# Redesigning a nanobody against a DUF5069 protein

The target is a DUF5069 domain-containing protein from a Chloroflexota bacterium.

Target sequence: MSQPPIERPFRPRARDVTVDGVPWIARMSDKAKAFAGGYIDEYIYPCPIDRRVLAQLQLSSEDFIQLAVEAASDEQLAEDVRSHVAELRKAQVA

Starting nanobody, numbered sequentially: QVQLQESGGGLVQPGGSLRLSCAASGTTDLLIDLGWYRQAPGKERELVASIFADVIAQYAESVEGRFTISRDNVKNTLYLQMNSLKPEDTAMYYCRDIWGGSWGQGTQVTVSS

In silico complex, binder last:
Amino acid sequence: MSQPPIERPFRPRARDVTVDGVPWIARMSDKAKAFAGGYIDEYIYPCPIDRRVLAQLQLSSEDFIQLAVEAASDEQLAEDVRSHVAELRKAQVA
Amino acid sequence: QVQLQESGGGLVQPGGSLRLSCAASGTTDLLIDLGWYRQAPGKERELVASIFADVIAQYAESVEGRFTISRDNVKNTLYLQMNSLKPEDTAMYYCRDIWGGSWGQGTQVTVSS
Repeated sequence: MSQPPIERPFRPRARDVTVDGVPWIARMSDKAKAFAGGYIDEYIYPCPIDRRVLAQLQLSSEDFIQLAVEAASDEQLAEDVRSHVAELRKAQVA
Repeated sequence: QVQLQESGGGLVQPGGSLRLSCAASGTTDLLIDLGWYRQAPGKERELVASIFADVIAQYAESVEGRFTISRDNVKNTLYLQMNSLKPEDTAMYYCRDIWGGSWGQGTQVTVSS
């Protein structure tokens, strides 16, 4: 068997899953990839909570899709988000 | 960096209540979302409650209905009201800057029968 069966329907990780202690980005990443791939089914990206998180991060829904798709792992995604926040905080102090 | 100072821990009987506080300083209020985490002896740290995207509270299933997270944005202070405490809630409780990754020193909560 070269590949496992595709699970149906799509289900993102639960709301309480964290990555390096960061909530939501695991679930939002699953939805972002599913949205870009056309298999998001009944879920919404960006949903109202996604929009608030993205606004806090000053990222568009499209920017986050790019981060989610390009990250090699959940840990890399969390690191990239934290690096982005660090850059935003530097710009705001100036 | 963000500096976090927890307080409010202590020894309490089962069924009792405590209110934890976390004062944040060292940055603007912009982009700081805070959460409460806990670590019991011999276990990994786990998320207890967080408030992010301004008003969205998220709770671990084990504490939902018993704990309430809130934030005073003027004082930049995060609170955790803990009611109906159980021995299983015994842990070191940490405040965290969710996006920046900074941790406080922690405050011990001990629920002893």

All structures and binding effects described here are computed, and none has been measured.

## Round 1

Q: Binder Gln58, in CDR2, hydrogen-bonds to the backbone of target Arg15 and rests against Asp16. How does Q58M affect binding?

A: Favourably: predicted binding improves. Met58 lies against target Arg15 and Pro23, and binder Leu47 also reaches Pro23, though binder Ala53 leaves target Val53. Nonpolar contact around the proline seems worth more than the hydrogen bond. This variant becomes the template, the best design so far, on which further substitutions are made.

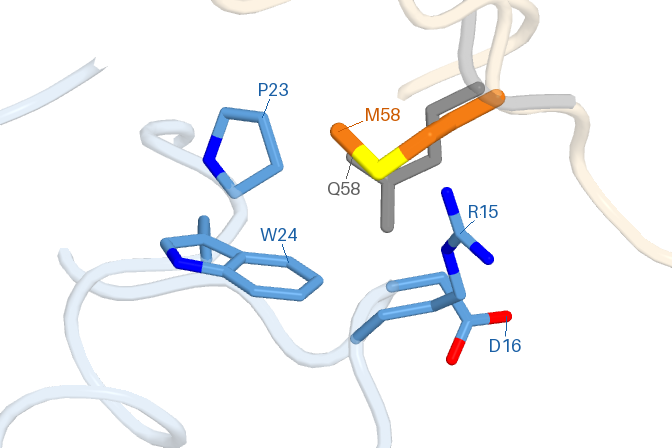
Q58M beside target Arg15, Asp16, Pro23 and Trp24, with the old side chain gray, the new one orange and target residues blue. Dashes in these pictures mark polar contacts in a single prediction; some don't hold up in repeat predictions, and the text doesn't count them.

## Round 2

Q: Binder Asp33, in CDR1, hydrogen-bonds to target Gln56, and binder Ala53, in CDR2, touches target Arg52. Do D33T and A53W together hold the target more firmly than the template does?

A: No, far less firmly in the prediction, so the template stays. The variant cannot be placed reliably. Tryptophan may be too bulky beside the target helix, but either substitution could be responsible.

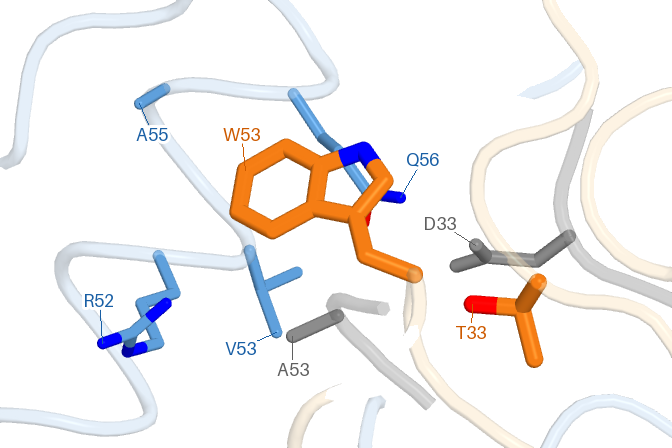
A53W and D33T, laid onto the earlier pose, near target Arg52, Val53, Ala55 and Gln56.

## Round 3

Q: Binder Ile32, in CDR1, grazes target Arg89, and binder Gly101, in CDR3, grazes target Arg82. What happens with I32V and G101N?

A: Predicted binding stays about level, and neither is kept. Val32 remains marginal, while Asn101 settles against target Arg82. New contacts with target Val22, Trp24 and Gln56 may offset those that binder Tyr37 and Leu47 lose at target Gly21 and Pro23.

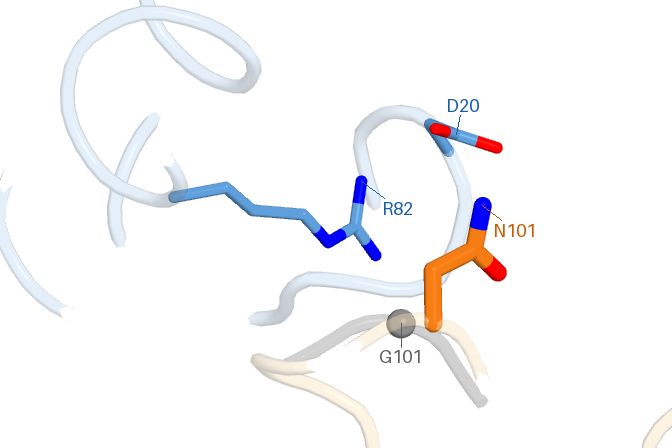
G101N with target Asp20 and Arg82.

## Round 4

Q: Binder Met58 lies against target Arg15 and Pro23. Would M58N compromise the hold?

A: Yes, the modelled hold weakens, so methionine stays. Asn58 only brushes target Pro23, and binder Tyr37 and Leu47 lose their contacts too. With both glutamine and asparagine trailing methionine, this position appears to favor a long, nonpolar side chain.

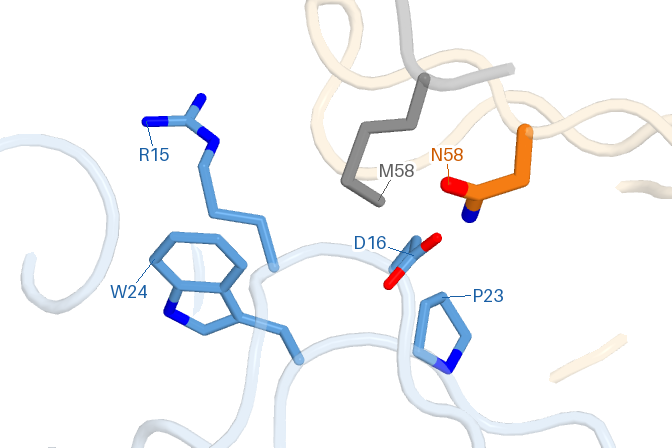
M58N with target Arg15, Asp16, Pro23 and Trp24.

## Round 5

Q: Binder Leu31, in CDR1, leans on target Leu88. How does L31E alter the interaction?

A: Its predicted strength is essentially unaltered, and the template stays. Glu31 makes a backbone hydrogen bond to target Gln56. Binder Asp33 loses its own bond to that residue, Met58 leaves target Pro23, and binder Arg96 loses a salt bridge to target Asp20. The leucine contact seems dispensable.

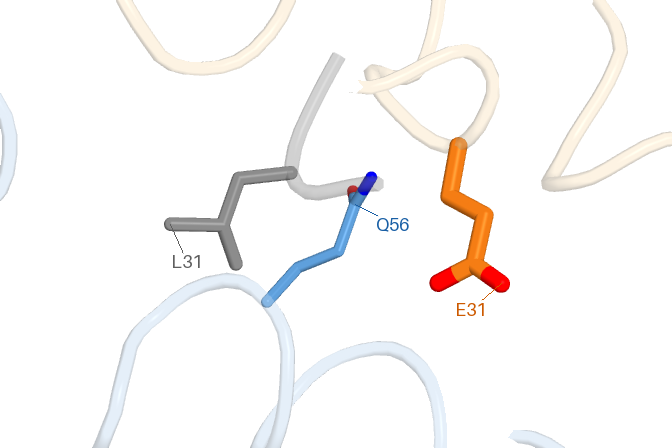
L31E beside target Gln56, with the old binder laid onto the new pose.

## Round 6

Q: Binder Phe52, in CDR2, sits against target Pro23, Trp24 and Val53. What is the effect of F52Y?

A: Unfavourable: predicted binding suffers, and phenylalanine stays. Tyr52 keeps target Pro23 and Val53, but Trp24 now meets binder Met58 instead. The Asp33 hydrogen bond, Leu47 contact and Arg96 salt bridge of the binder all disappear. The added hydroxyl probably fits poorly in this nonpolar patch.

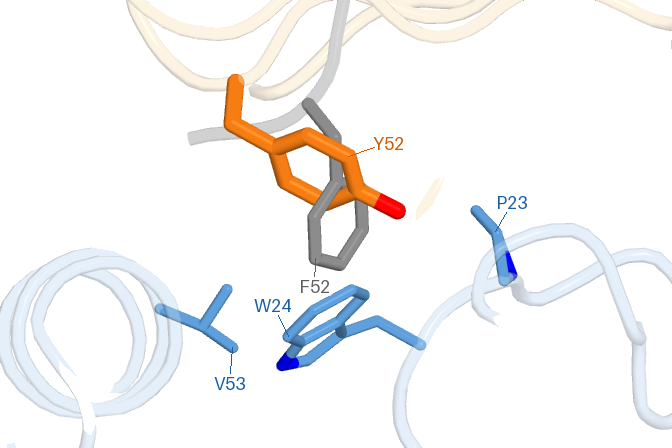
F52Y with target Pro23, Trp24 and Val53.

## Round 7

Q: Binder Trp99, in CDR3, contacts target Val22, Ile25, Val53, Leu57, Val81 and Val85, and its backbone hydrogen-bonds to Arg82. Does W99L give a firmer hold than the template?

A: No, a weaker one is predicted, and tryptophan stays. Leu99 touches only target Arg82. The binder shifts, losing its Asp33 bond to target Gln56 and its Tyr37 contacts with target Gly21. Leucine is hydrophobic but probably too small to span this pocket.

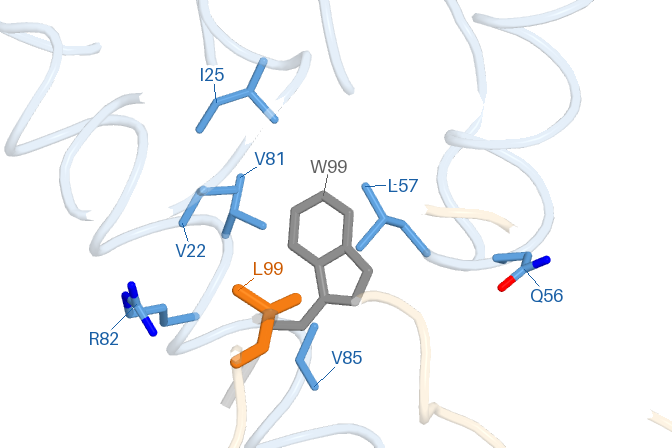
W99L with target Val22, Ile25, Gln56, Leu57, Val81, Arg82 and Val85.

## Round 8

Q: Binder Tyr59, in CDR2, has no consistent target contact, while binder Asp97, in CDR3, forms a salt bridge with target Arg89. What happens with Y59F and D97S?

A: Predicted binding deteriorates, and both are dropped. The model finds no dependable arrangement for the complex. Removing the charge that pairs with Arg89 is the likelier cause, although neither substitution is tested alone.

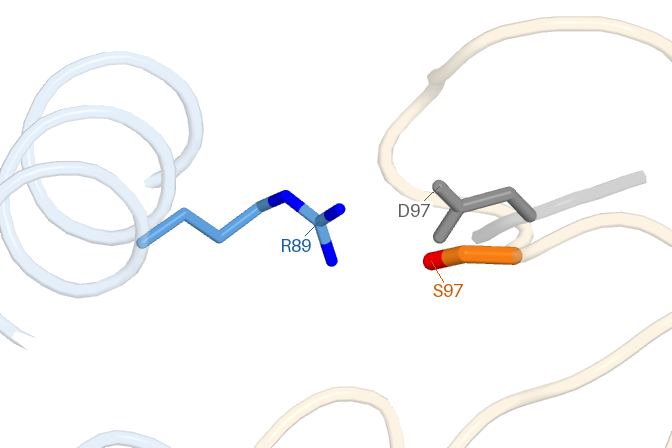
D97S beside target Arg89.

## Round 9

Q: Binder Leu31 still rests on target Leu88. Would L31M compromise the hold?

A: Unlikely; the predicted hold is about the same, and the template is unchanged. Met31 makes only glancing contact with target Gln56. Since glutamate and methionine both serve about as well as leucine, this side chain probably contributes little.

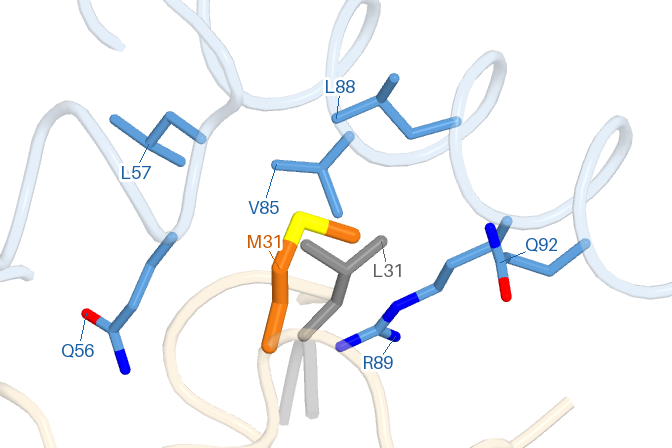
L31M with target Gln56, Leu57, Val85, Leu88, Arg89 and Gln92.

## Round 10

Q: Binder Gly101 lies just within reach of target Arg82. How does G101S alter the interaction?

A: The predicted interaction is diminished, so glycine stays. Ser101 makes no lasting contact. Binder Gly100 gains a backbone hydrogen bond to target Arg82, but binder Arg96 loses its bonds to target Asp20, and Trp99 leaves target Val53. The loop may rearrange, yet the contacts do not explain why the larger asparagine is tolerated alongside I32V.

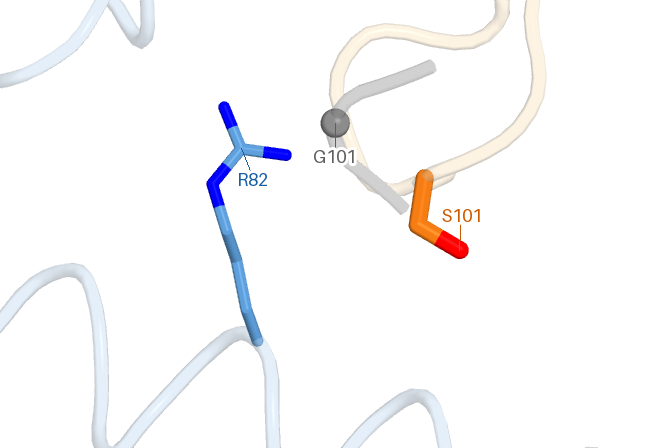
G101S beside target Arg82.

## Round 11

Q: Binder Leu31 touches target Leu88. Binder Arg96, in CDR3, forms a salt bridge and a hydrogen bond with target Asp20, but also sits near the like-charged target Arg82. What is the effect of L31N with R96N?

A: Strongly unfavourable: predicted binding falls sharply, and neither is kept. No trustworthy binding geometry emerges. Position 31 tolerates two other substitutions, which points toward Arg96 without isolating it. Its salt bridge may not be the whole story, since L31E loses that bridge at no evident cost.

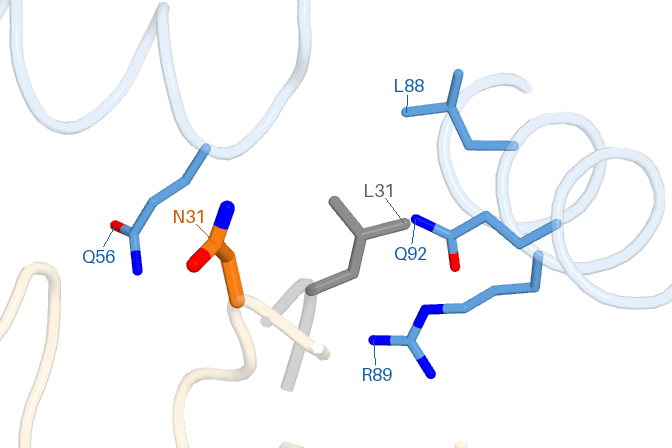
L31N with target Gln56, Leu88, Arg89 and Gln92.

## Round 12

Q: Binder Trp99 fills the hydrophobic pocket lined by target Val22, Leu57, Val85 and their neighbours. Does W99Y hold the target more firmly than the template does?

A: No, about as firmly in the prediction, and tryptophan stays. Tyr99 reaches only target Arg82 and Val85, and the binder shifts, losing the same Asp33 and Tyr37 contacts as with leucine. This time, however, binder Leu30 meets target Leu88 and Arg89, and binder Ile32 meets target Gln56. These CDR1 contacts may compensate for the smaller ring.

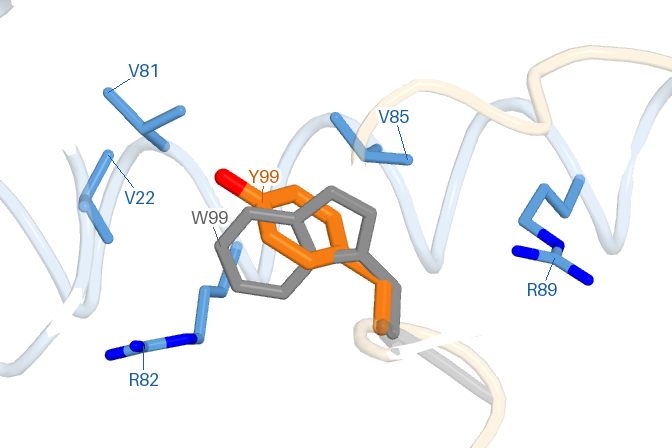
W99Y with target Val22, Val81, Arg82, Val85 and Arg89, with the old binder laid onto the new pose.

## Round 13

Q: Binder Gly100, in CDR3, skims target Arg82 and Arg89. What happens with G100E?

A: Predicted binding improves greatly, and this becomes the template. Glu100 lies against target Arg89, where a negative charge plausibly helps, although no salt bridge is modelled for it. The binder shifts, bringing its Asp29 into a hydrogen bond with target Gln92 and its Leu30 against target Leu88 and Arg89. Binder Asp33 and Tyr37 give up their bonds to target Gln56 and Gly21, so the gain may owe much to the new pose as a whole.

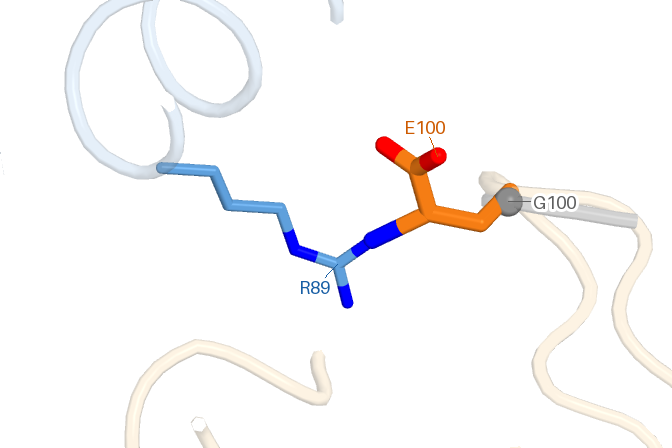
G100E beside target Arg89, with the old binder laid onto the new pose.

## Round 14

Q: Binder Leu30, in CDR1, now contacts target Gln58, Leu88 and Arg89, with a backbone hydrogen bond to the last. Binder Ile56, in CDR2, covers target Pro23 and Trp24. Would L30Y with I56A compromise the hold?

A: Yes, severely in the prediction, and the template stays. Tyr30 touches target Arg89 and Gln92, while Ala56 only grazes target Ile49. The pose shifts, making some new contacts but pulling binder Asp29 and Ile32 from their partners. Both substitutions give up nonpolar contacts, and their shares of the loss cannot be separated.

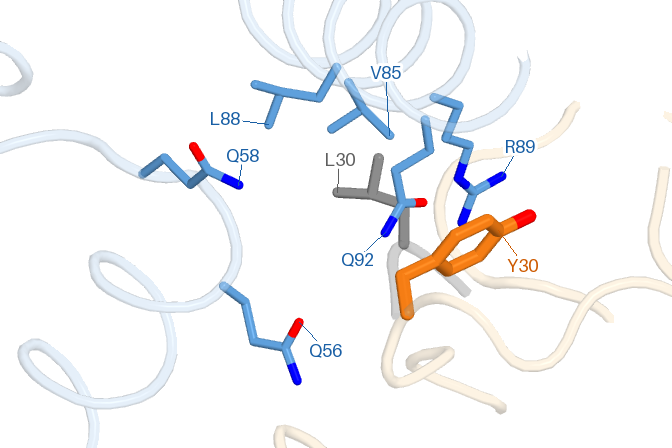
L30Y with target Gln56, Gln58, Val85, Leu88, Arg89 and Gln92.

## Round 15

Q: In this template, binder Phe52 sits against target Val22, Pro23 and Val53. How does F52L alter the interaction?

A: The predicted interaction is greatly diminished, so phenylalanine stays. The complex no longer has a credible modelled pose. Taken with F52Y, this suggests that the site wants a flat aromatic ring without a polar tip.

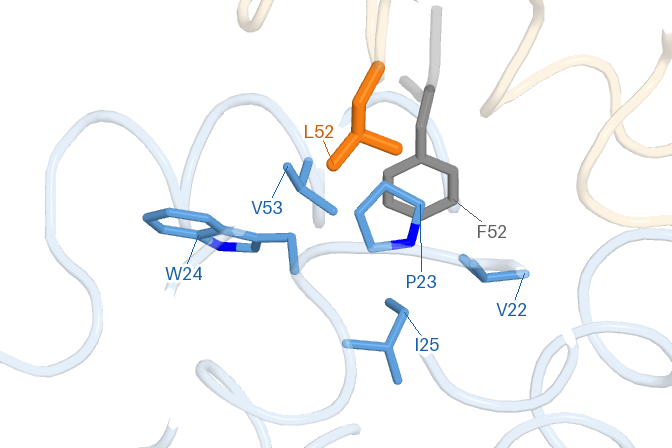
F52L with target Val22, Pro23, Trp24, Ile25 and Val53.

## Round 16

Q: In the binder's CDR1, Asp29 hydrogen-bonds to target Gln92, and Asp33 now only brushes target Gly21. What is the effect of D29S with D33Y?

A: Favourable: predicted binding improves, and both are kept. Ser29 preserves the bond to target Gln92. Tyr33 lies against target Gly21 and Val22 and hydrogen-bonds to the Gly21 backbone. Binder Trp99 regains its backbone bond to target Arg82, while binder Ile32 leaves target Leu57. Tyrosine's longer reach is a plausible explanation, but the credit belongs to the pair.

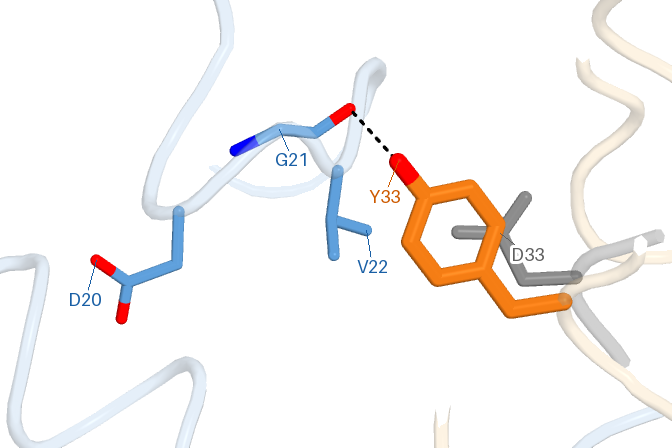
D33Y with target Asp20, Gly21 and Val22.

## What this target wants

The best design carries D29S, D33Y, Q58M and G100E. It is predicted to bind far better than the starting nanobody, with a confidently modelled interface.

Final sequence: QVQLQESGGGLVQPGGSLRLSCAASGTTSLLIYLGWYRQAPGKERELVASIFADVIAMYAESVEGRFTISRDNVKNTLYLQMNSLKPEDTAMYYCRDIWEGSWGQGTQVTVSS

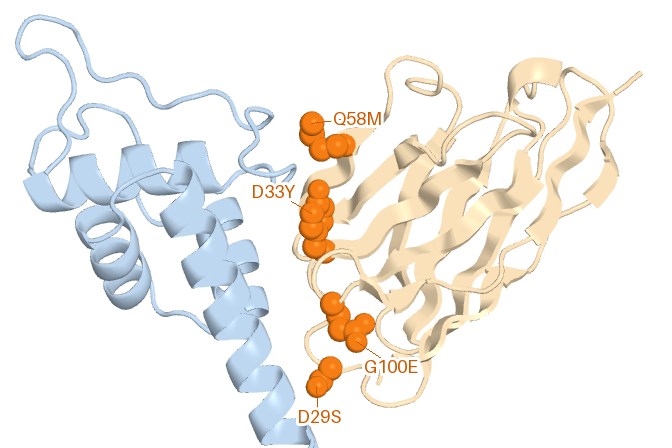
The final complex, with the target pale blue, the binder pale orange and side chains that differ from the start as orange spheres.

The predictions favor a hydrophobic core built on two binder aromatics. Phe52 meets target Val22, Pro23, Ile25 and Val53, while Trp99 meets target Val22, Leu57, Arg82 and Val85. Nonpolar binder Met58 adjoins target Pro23, as does binder Ile56.

Around target Arg89, they favor acidic side chains at binder positions 97 and 100, with binder Leu30 against the same helix. Ser29 and Tyr33, supported only as a pair, supply hydrogen bonds to target Gln92 and Gly21. Binder position 31 appears permissive.

They argue against leucine at binder position 52 or 99, tyrosine at 52, polar amides at 58 and serine at 101. The unfavourable pairs also suggest caution about enlarging binder Ala53 or replacing Leu30, Ile56, Arg96 or Asp97, though none of those changes is tested alone.